A phenylalanine on a β-strand sits at the heart of this site on the target, a TsaA-like domain-containing protein. Charged side chains flank it, and a nearby helix presents a glutamate and an aspartate side by side. The binder is a nanobody (VHH).

Target sequence: MSSFAVTPIGTVENERTDVQHSDNWGAVRSTIVIDERFGEACLQGLEDFSHVEVLFIFDQLPELDDYREPRPNRGRPDLPPVGIFAGRGPRRPNRIGSTCCAIEFVRGRELTVVGLDAVSGTPVVDLKPVMAEFLPVNVSQPEWVSRLMSEYFKP

Starting nanobody: QVQLVESGGGLVQAGGSLRLSCAASGFTSNIKVVAWFRRAPGKEREFVAAIAWDTGRPFYTDSVKGRFTISRDHAKNTVSLQMNSLRPEDTAVYYCAAAERKSSAESKYKYWGQGTRVTVSA

Computed backbone of the complex, before any changes:
């Protein structure tokens, strides 16, 4: 199986530095600073969208040793064991994070967003505008997800 | 109709301060941001600072951070730009503008004032 190199396009700047603080992302304001190699027009047009999908790497957390066994999210005994791909936890293969964030301001190579669940210094690997055509309809989820997520996007 | 009227421009020595005001009227609910732009002689108009109309949150170009402060008086529908530690390179015509998108891109601003001249002497 081949591996691929992924080069960050930018870096997260915000006031969250503690990787052990796992909740309360809903009002976190972050500036994503895009690398100068992309030029000052790289974000042009993005201000016309309400949301952007941010793809990033949880680079400050280790991967798991083994992904084969189902586990409860966050090790919580009140949550059912699920496979690694039925969760969104940071210690996963490739440690890719993916979060749709509200766009607050666009200035040259700087993008200010709200609700990004990444600590300061986190490498960003891609940005995609949220388009209505990509949004699924009739979404459902297991009830335990509500318990898991109850504090996650609270301010 | 949306109207923006600037005031407070003038002549000041380097190191001095000026306060610009922008009186806003006729805003629709679609207006999301008010900003200051400036045009120095022989140069293109550039972004200086913006304030989100709903939250009052400011944004600045790098060259003015720590020296300029944008603020909003919600009751009077005015936006102010306090300019401290002025430098000769701040010499420009300063324009107040409003947009429906929160951006530093000049092309997103639909409504413009006439401008107020600021001259900073050495």
């Amino acid at each position: 199986m081949s591996s691929f190199a992924v080069t960050p396009i930018g870096t997260v700047e915000n006031e969250r530095t503690d990787v052990q603080h796992s909740d309360n992302w809903g009002a976190v304001r972050s500036t994503i600073v895009i690398d100068e190699r992309f030029g000052e027009a790289c974000l042009q047009g993005l201000e016309d969208f309400s949301h952007v999908e941010v793809l990033f790497i949880f680079d400050q957390l280790p991967e798991l040793d083994d992904y084969r066994e189902p586990r409860p999210n966050r090790g919580r005994p009140d949550l059912p064991p699920v496979g690694i791909f039925a969760g969104r936890g940071p210690r996963r293969p490739n440690r890719i994070g993916s979060t749709c964030c509200a766009i607050e301001f666009v200035r040259g190579r700087e993008l200010t967003v709200v609700g990004l669940d990444a600590v300061s210094g986190t490498p960003v690997v891609d940005l995609k505008p949220v388009m209505a055509e990509f949004l699924p309809v009739n979404v459902s989820q297991p009830e335990w997800v509500s318990r898991l997520m109850s504090e996650y996007f609270k301010p | 109709q949306v109207q923006l009227v600037e005031s407070g421009g003038g002549l000041v020595q380097a190191g001095g301060s000026l306060r610009l005001s922008c009186a806003a009227s006729g805003f629709t609910s679609n207006i999301k941001v008010v900003a200051w732009f400036r045009r120095a002689p022989g140069k293109e108009r550039e972004f200086v600072a913006a304030i989100a109309w709903d939250t009052g949150r400011p944004f600045y170009t790098d060259s003015v951070k720590g020296r300029f402060t944008i603020s909003r008086d919600h009751a009077k529908n005015t936006v102010s730009l306090q300019m401290n530690s002025l430098r000769p390179e701040d010499t420009a015509v300063y324009y107040c503008a409003a947009a429906e998108r929160k951006s530093s891109a000049e092309s997103k601003y639909k409504y413009w004032g006439q401008g107020t001249r600021v001259t900073v002497s050495a």

Every structure and outcome here comes from computation, not from laboratory measurement. Residues are numbered sequentially along each chain, without an antibody numbering scheme.

At the start, the nanobody's Phe47, Ala50 and Phe59 gather around target Phe105. Its CDR3 loop forms backbone hydrogen bonds with target Val106 and reaches the acidic pair, Glu47 and Asp48. Each trial makes a mutation in the incumbent, meaning the best design so far, and is judged against it.

Does p.Lys108Gln compromise recognition of the target? Yes, predicted recognition is compromised. In CDR3, Lys108 lies against target Glu47 and forms a salt bridge with Asp48. Glutamine is polar but shorter and uncharged, so the loss of attraction to this acidic patch is a likely cause. The variant cannot be placed reliably on the target, which leaves its own contacts unknown.

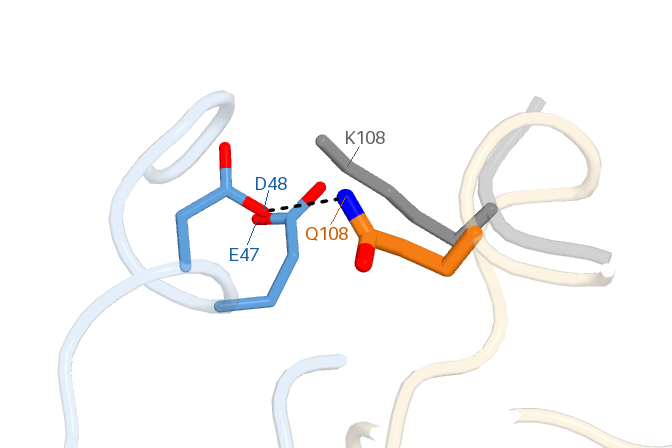
The p.Lys108Gln site, with the old side chain in gray, the new one in orange, and target Glu47 and Asp48 in blue. Dashes in these pictures mark polar contacts in a single prediction; some don't hold up in repeat predictions, and the text doesn't count them.

Relative to the incumbent, is the p.Ser104Val variant a tighter or a looser binder? Looser, by prediction. Ser104 in CDR3 nestles against target Phe105 and Arg107 while its backbone hydrogen-bonds to that of Val106. No dependable arrangement emerges with valine, whose branched side chain may be too bulky where the two backbones run so close.

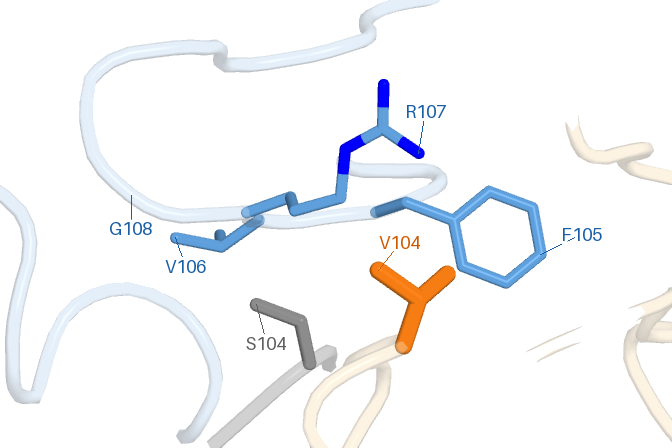
The p.Ser104Val mutation beside target Phe105, Val106, Arg107 and Gly108.

Does p.Ser104Gln cost us anything in binding? Yes, some predicted binding is lost. Glutamine keeps this CDR3 position polar, yet the modelled complex is again too uncertain to show what replaces serine's contacts. With both a polar and a nonpolar replacement faring worse, size looks like the shared problem.

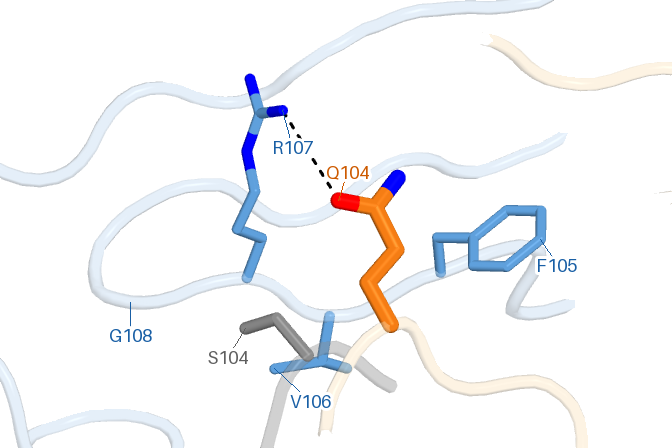
The p.Ser104Gln mutation along the target stretch from Phe105 to Gly108.

In which direction does p.Ser103Arg push binding? Downward, in the prediction. Ser103 of CDR3 rests against target Glu47, so a positive charge might seem a natural partner. The arginine variant has no well-defined placement, however, and a plausible inference is that its long side chain does not fit where serine sits.

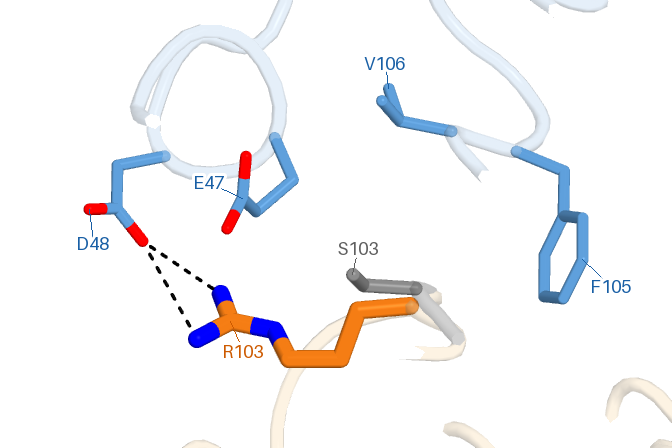
The p.Ser103Arg mutation with target Glu47, Asp48, Phe105 and Val106.

What would you expect if p.Phe59Val were applied to the binder? Expect weaker binding, most likely. The ring of Phe59 in CDR2 lies across target Glu104, Phe105 and Thr112. Valine is also hydrophobic but probably too short to cover that surface, although its contacts cannot be assigned with confidence.

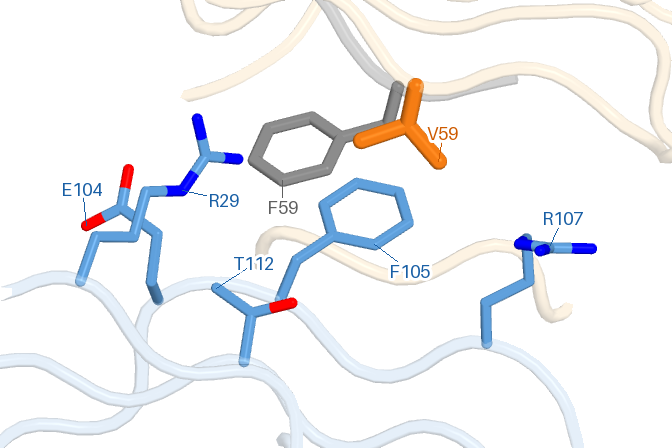
The p.Phe59Val mutation among target Arg29, Glu104, Phe105, Arg107 and Thr112.

Would you keep the p.Arg101Ser variant or drop it? Keep it; predicted binding improves. Arg101 in CDR3 touches target Glu47 and makes a salt bridge with Asp48. Serine still touches Glu47 and offers Asp48 a hydrogen bond instead. With binder Lys108 already supplying a positive charge there, a compact hydroxyl may satisfy the aspartate with less crowding. This variant becomes the incumbent.

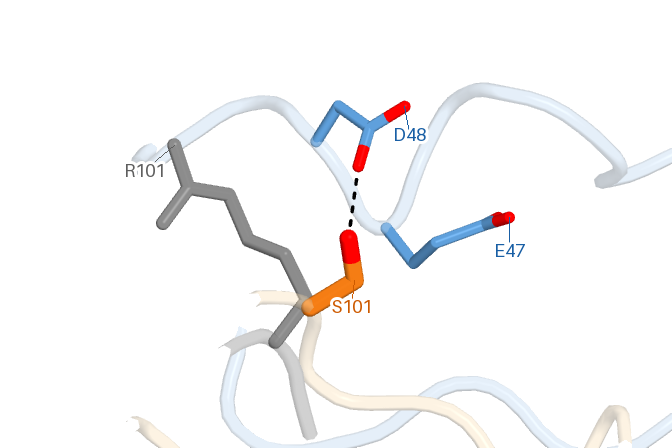
The p.Arg101Ser mutation facing target Glu47 and Asp48.

Does p.Ser104Trp compromise recognition of the target? Yes, computed recognition suffers badly. The largest side chain replaces the CDR3 serine that fits against target Phe105 and Arg107, and no trustworthy complex results. As with valine and glutamine, the added volume probably obstructs the close approach needed for backbone pairing with target Val106.

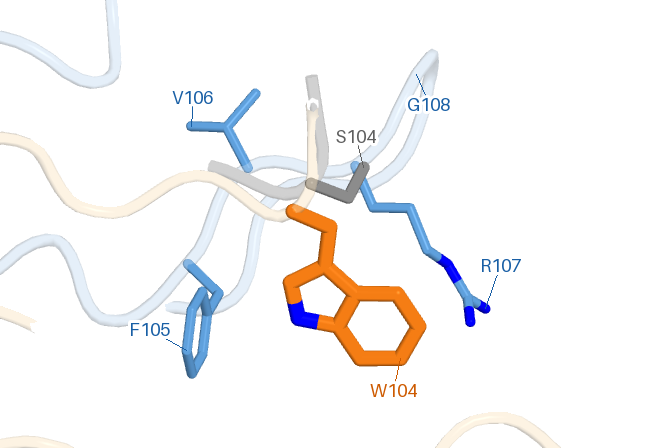
The p.Ser104Trp mutation next to target Phe105, Val106, Arg107 and Gly108.

Is the p.Phe59Ile variant a tighter or a looser binder than the incumbent? It is modelled as looser. In the incumbent, Phe59 of CDR2 touches target Arg29, Glu104, Phe105 and Thr112, whereas isoleucine reaches only Phe105. Together with the valine result, this suggests that the breadth of the aromatic ring matters beyond its hydrophobicity.

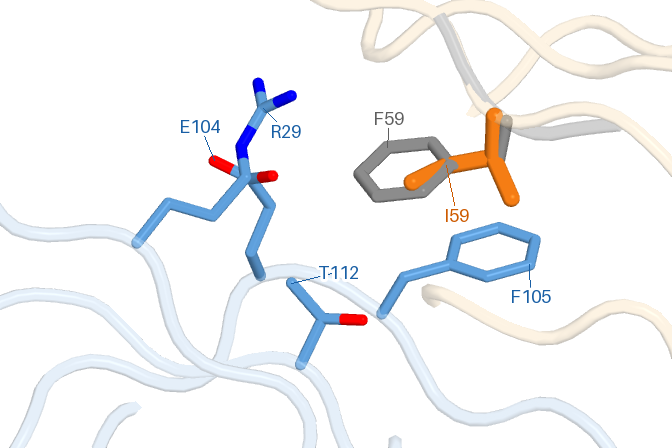
The p.Phe59Ile mutation with target Arg29, Glu104, Phe105 and Thr112.

Does p.Arg57Tyr cost us anything in binding? No, it gains predicted binding. Arg57 in CDR2 forms a salt bridge with target Glu104, but it also presses against the like-charged target Arg29. Tyrosine gives up the bridge and keeps the Arg29 contact, presumably benefiting from the removal of repulsion. Elsewhere, binder Val33 now meets target Phe105, and binder Thr55 hydrogen-bonds to target Glu104. The mutation is carried forward alongside p.Arg101Ser.

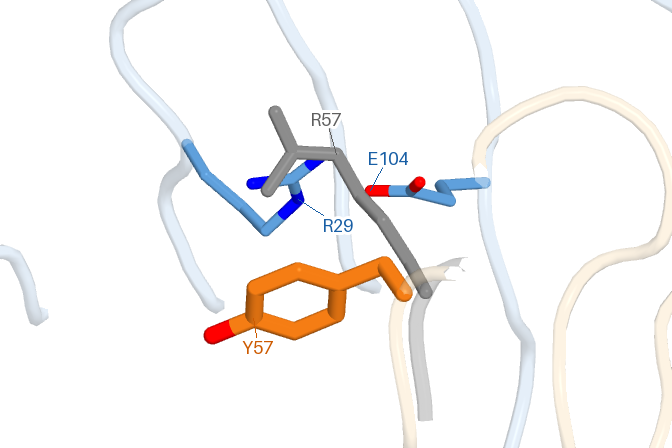
The p.Arg57Tyr mutation near target Arg29 and Glu104.

In which direction does p.Ser103Lys push binding? Steeply downward, as computed. Serine's contact with target Glu47 gives way to a complex too uncertain to interpret. Lysine echoes arginine at this CDR3 position, suggesting that a nearby acid cannot compensate for a side chain that is too large.

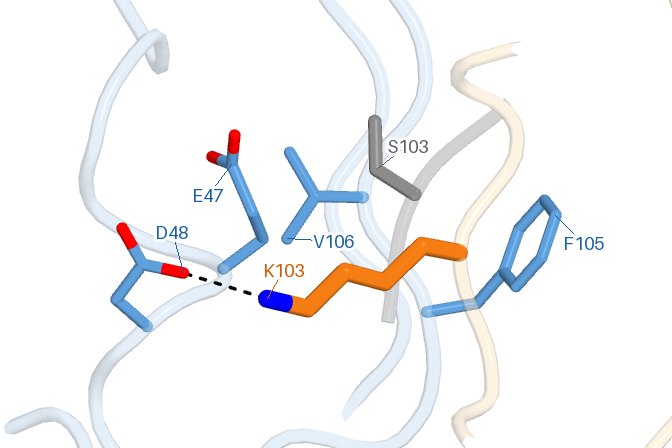
The p.Ser103Lys mutation beside target Glu47, Asp48, Phe105 and Val106.

What would you expect from a binder carrying p.Lys102Val? Expect weaker binding, probably. Lys102 in CDR3 lies along target Glu104, and its side chain hydrogen-bonds to the backbone of Ile103. Valine preserves the backbone pairing with target Val106 and touches Glu47, Glu104 and Phe105, while binder Tyr60 gains a backbone hydrogen bond to target Arg107. These contacts apparently do not make up for losing lysine's amino group.

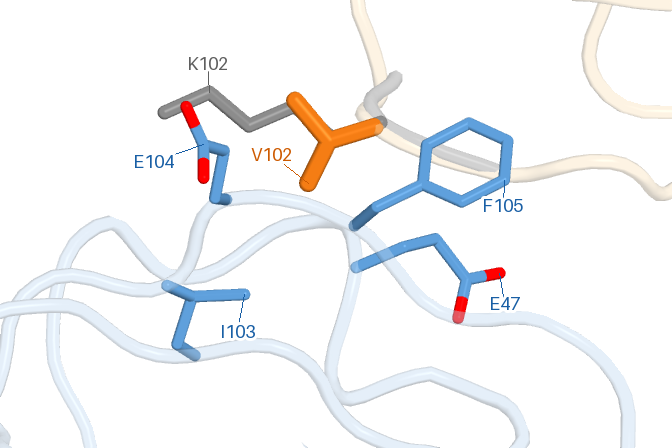
The p.Lys102Val mutation among target Glu47, Ile103, Glu104 and Phe105.

Would you keep or drop the p.Ala52Arg variant? Keep it; modelled binding improves. Ala52 in CDR2 only grazes target Glu104, whereas arginine lies against it and hydrogen-bonds to its backbone. Binder Lys102 also gains a bond to the backbone of target Phe49 and packs against Ile103. In exchange, binder Thr55 loses its bond to target Glu104, and binder Ser101 its contact with target Glu47. No new salt bridge appears, so reach and hydrogen bonding may explain the gain. The mutation joins the incumbent.

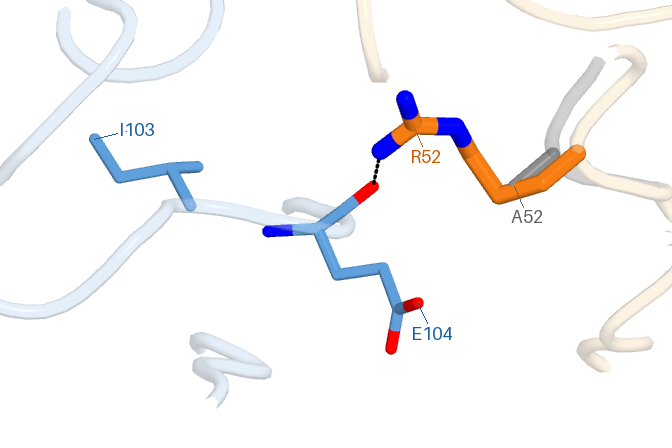
The p.Ala52Arg mutation next to target Ile103 and Glu104.

Does p.Lys102Tyr compromise recognition of the target? Yes, predicted recognition is severely compromised. In the incumbent, this CDR3 lysine runs past target Ile103 and Glu104 and bonds to the backbone of Phe49. Tyrosine instead touches target Phe105, and its backbone bonds with Glu47 as well as Val106. Binder Arg52 gains a salt bridge with target Glu104, but binder Ser101 loses its bond to target Asp48. A ring seems a poor substitute for a slender, amine-tipped chain.

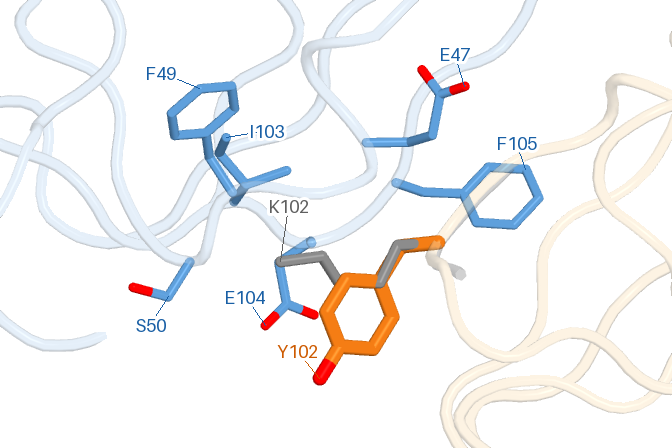
The p.Lys102Tyr mutation with target Glu47, Phe49, Ile103, Glu104 and Phe105.

Relative to the incumbent, does the p.Lys102Thr variant bind more tightly or more loosely? Far more loosely, by prediction. Threonine retains the CDR3 pairing with target Val106 and hydrogen-bonds to the backbone of Glu47, but drops lysine's contacts with Phe49, Ile103 and Glu104. Binder Arg52 gains a bond to the backbone of target Ile103, and binder Ser101 trades its bond to target Asp48 for contact with Glu47. Polarity without lysine's length and charge appears insufficient.

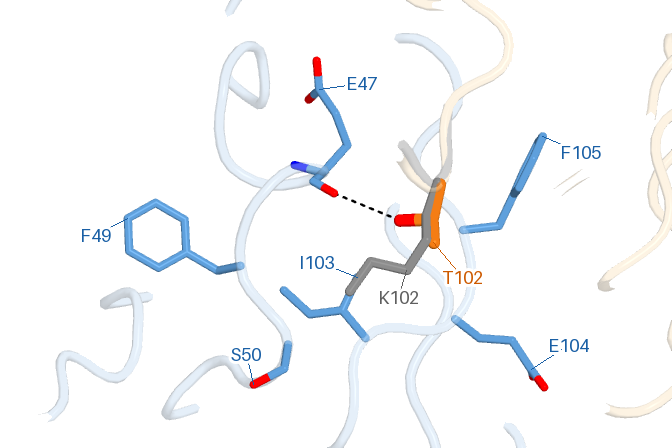
The p.Lys102Thr mutation near target Glu47, Phe49, Ile103 and Glu104.

Does p.Lys108Gly cost us anything in binding? Yes, computed binding falls. In the incumbent, Lys108 of CDR3 forms salt bridges with target Glu47 and Asp48, while glycine makes no lasting contact. Binder Ser101 also loses its bond to Asp48, and binder Asp62 ends up near the like-charged target Glu110. As with glutamine, the missing positive charge is the simplest explanation.

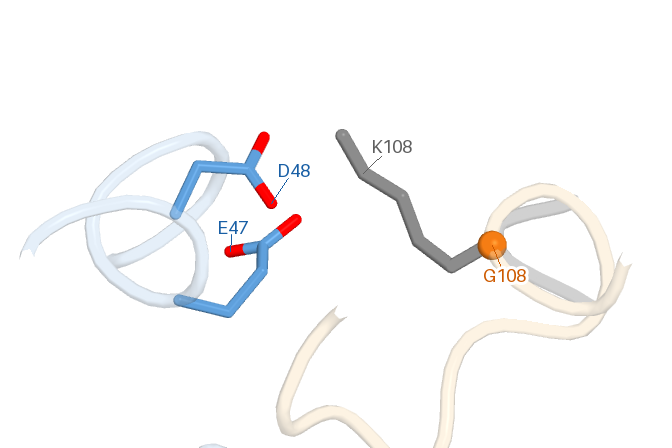
The p.Lys108Gly mutation opposite target Glu47 and Asp48.

In which direction does p.Lys102Ile push binding? Sharply downward, as modelled. Isoleucine keeps this CDR3 position's contacts with target Ile103, Glu104 and Val106 and adds one with Glu47, but its side chain cannot hydrogen-bond to Phe49. Again binder Ser101 loses its bond to target Asp48, and binder Asp62 sits near target Glu110. Since the packing survives, the result points to lysine's charged tip as the important feature.

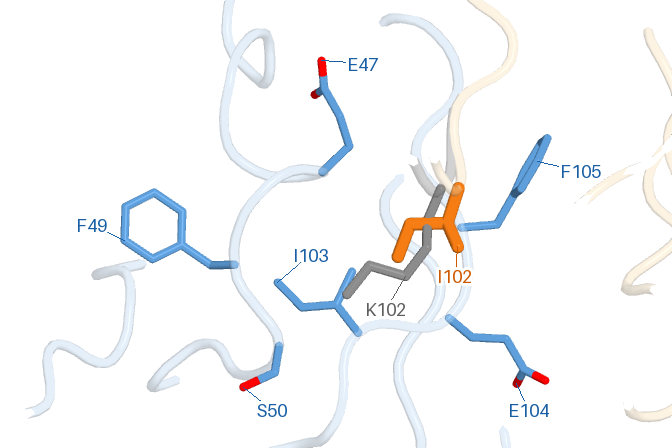
The p.Lys102Ile mutation beside target Glu47, Phe49, Ile103 and Glu104.

What would you expect if p.Ser103Tyr were applied to the binder? Expect much weaker binding. Where the CDR3 serine touches only target Glu47, tyrosine also reaches Gln44 and Val106. Its neighbours lose out, however: binder Ser101 no longer bonds to target Asp48, and binder Lys108 no longer packs against target Glu47. The bulky ring probably unsettles the loop, consistent with the arginine and lysine results.

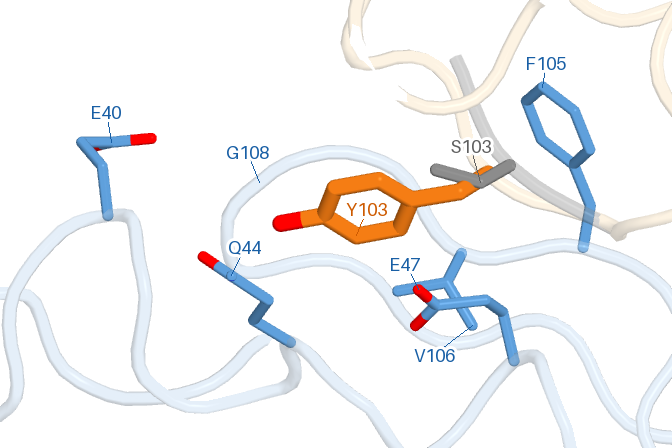
The p.Ser103Tyr mutation among target Gln44, Glu47, Phe105 and Val106.

The best design overall combines p.Arg101Ser, p.Arg57Tyr and p.Ala52Arg. It is predicted to bind far better than the starting nanobody, and its interface is modelled with confidence.

Final nanobody: QVQLVESGGGLVQAGGSLRLSCAASGFTSNIKVVAWFRRAPGKEREFVAAIRWDTGYPFYTDSVKGRFTISRDHAKNTVSLQMNSLRPEDTAVYYCAAAESKSSAESKYKYWGQGTRVTVSA

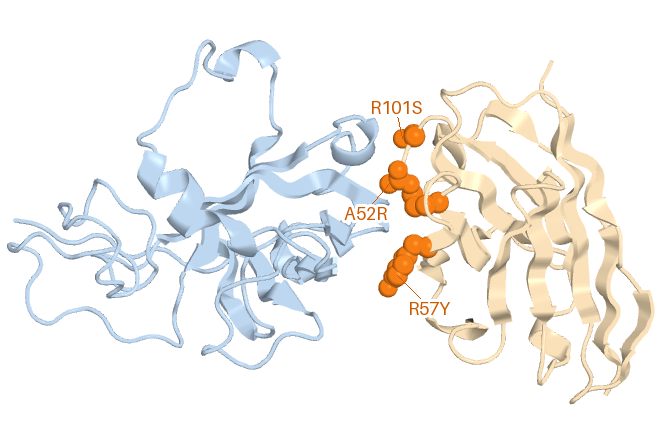
The whole final complex, with the target in pale blue, the binder in pale orange, and side chains that differ from the start as orange spheres.

Against this target, the predictions favor a nonpolar cradle for target Phe105, built from binder Val33, Phe47, Ala50 and Phe59, with a broad aromatic ring at position 59. The other cradle residues are untested, as is binder Asp62, which pairs with target Arg107. In CDR2, they favor a neutral aromatic at position 57 against target Arg29, and a long hydrogen-bond donor at 52 that reaches the backbone of target Glu104.

In CDR3, the favored design pairs the backbones of Lys102 and Ser104 with target Val106. Binder Lys102 extends its amino group to the target backbone, binder Lys108 answers the charge of target Glu47 and Asp48, and small serines suit binder positions 101, 103 and 104. The predictions argue against enlarging those serines, replacing either lysine, trading binder Phe59 for a smaller branched residue, or placing a positive charge beside target Arg29.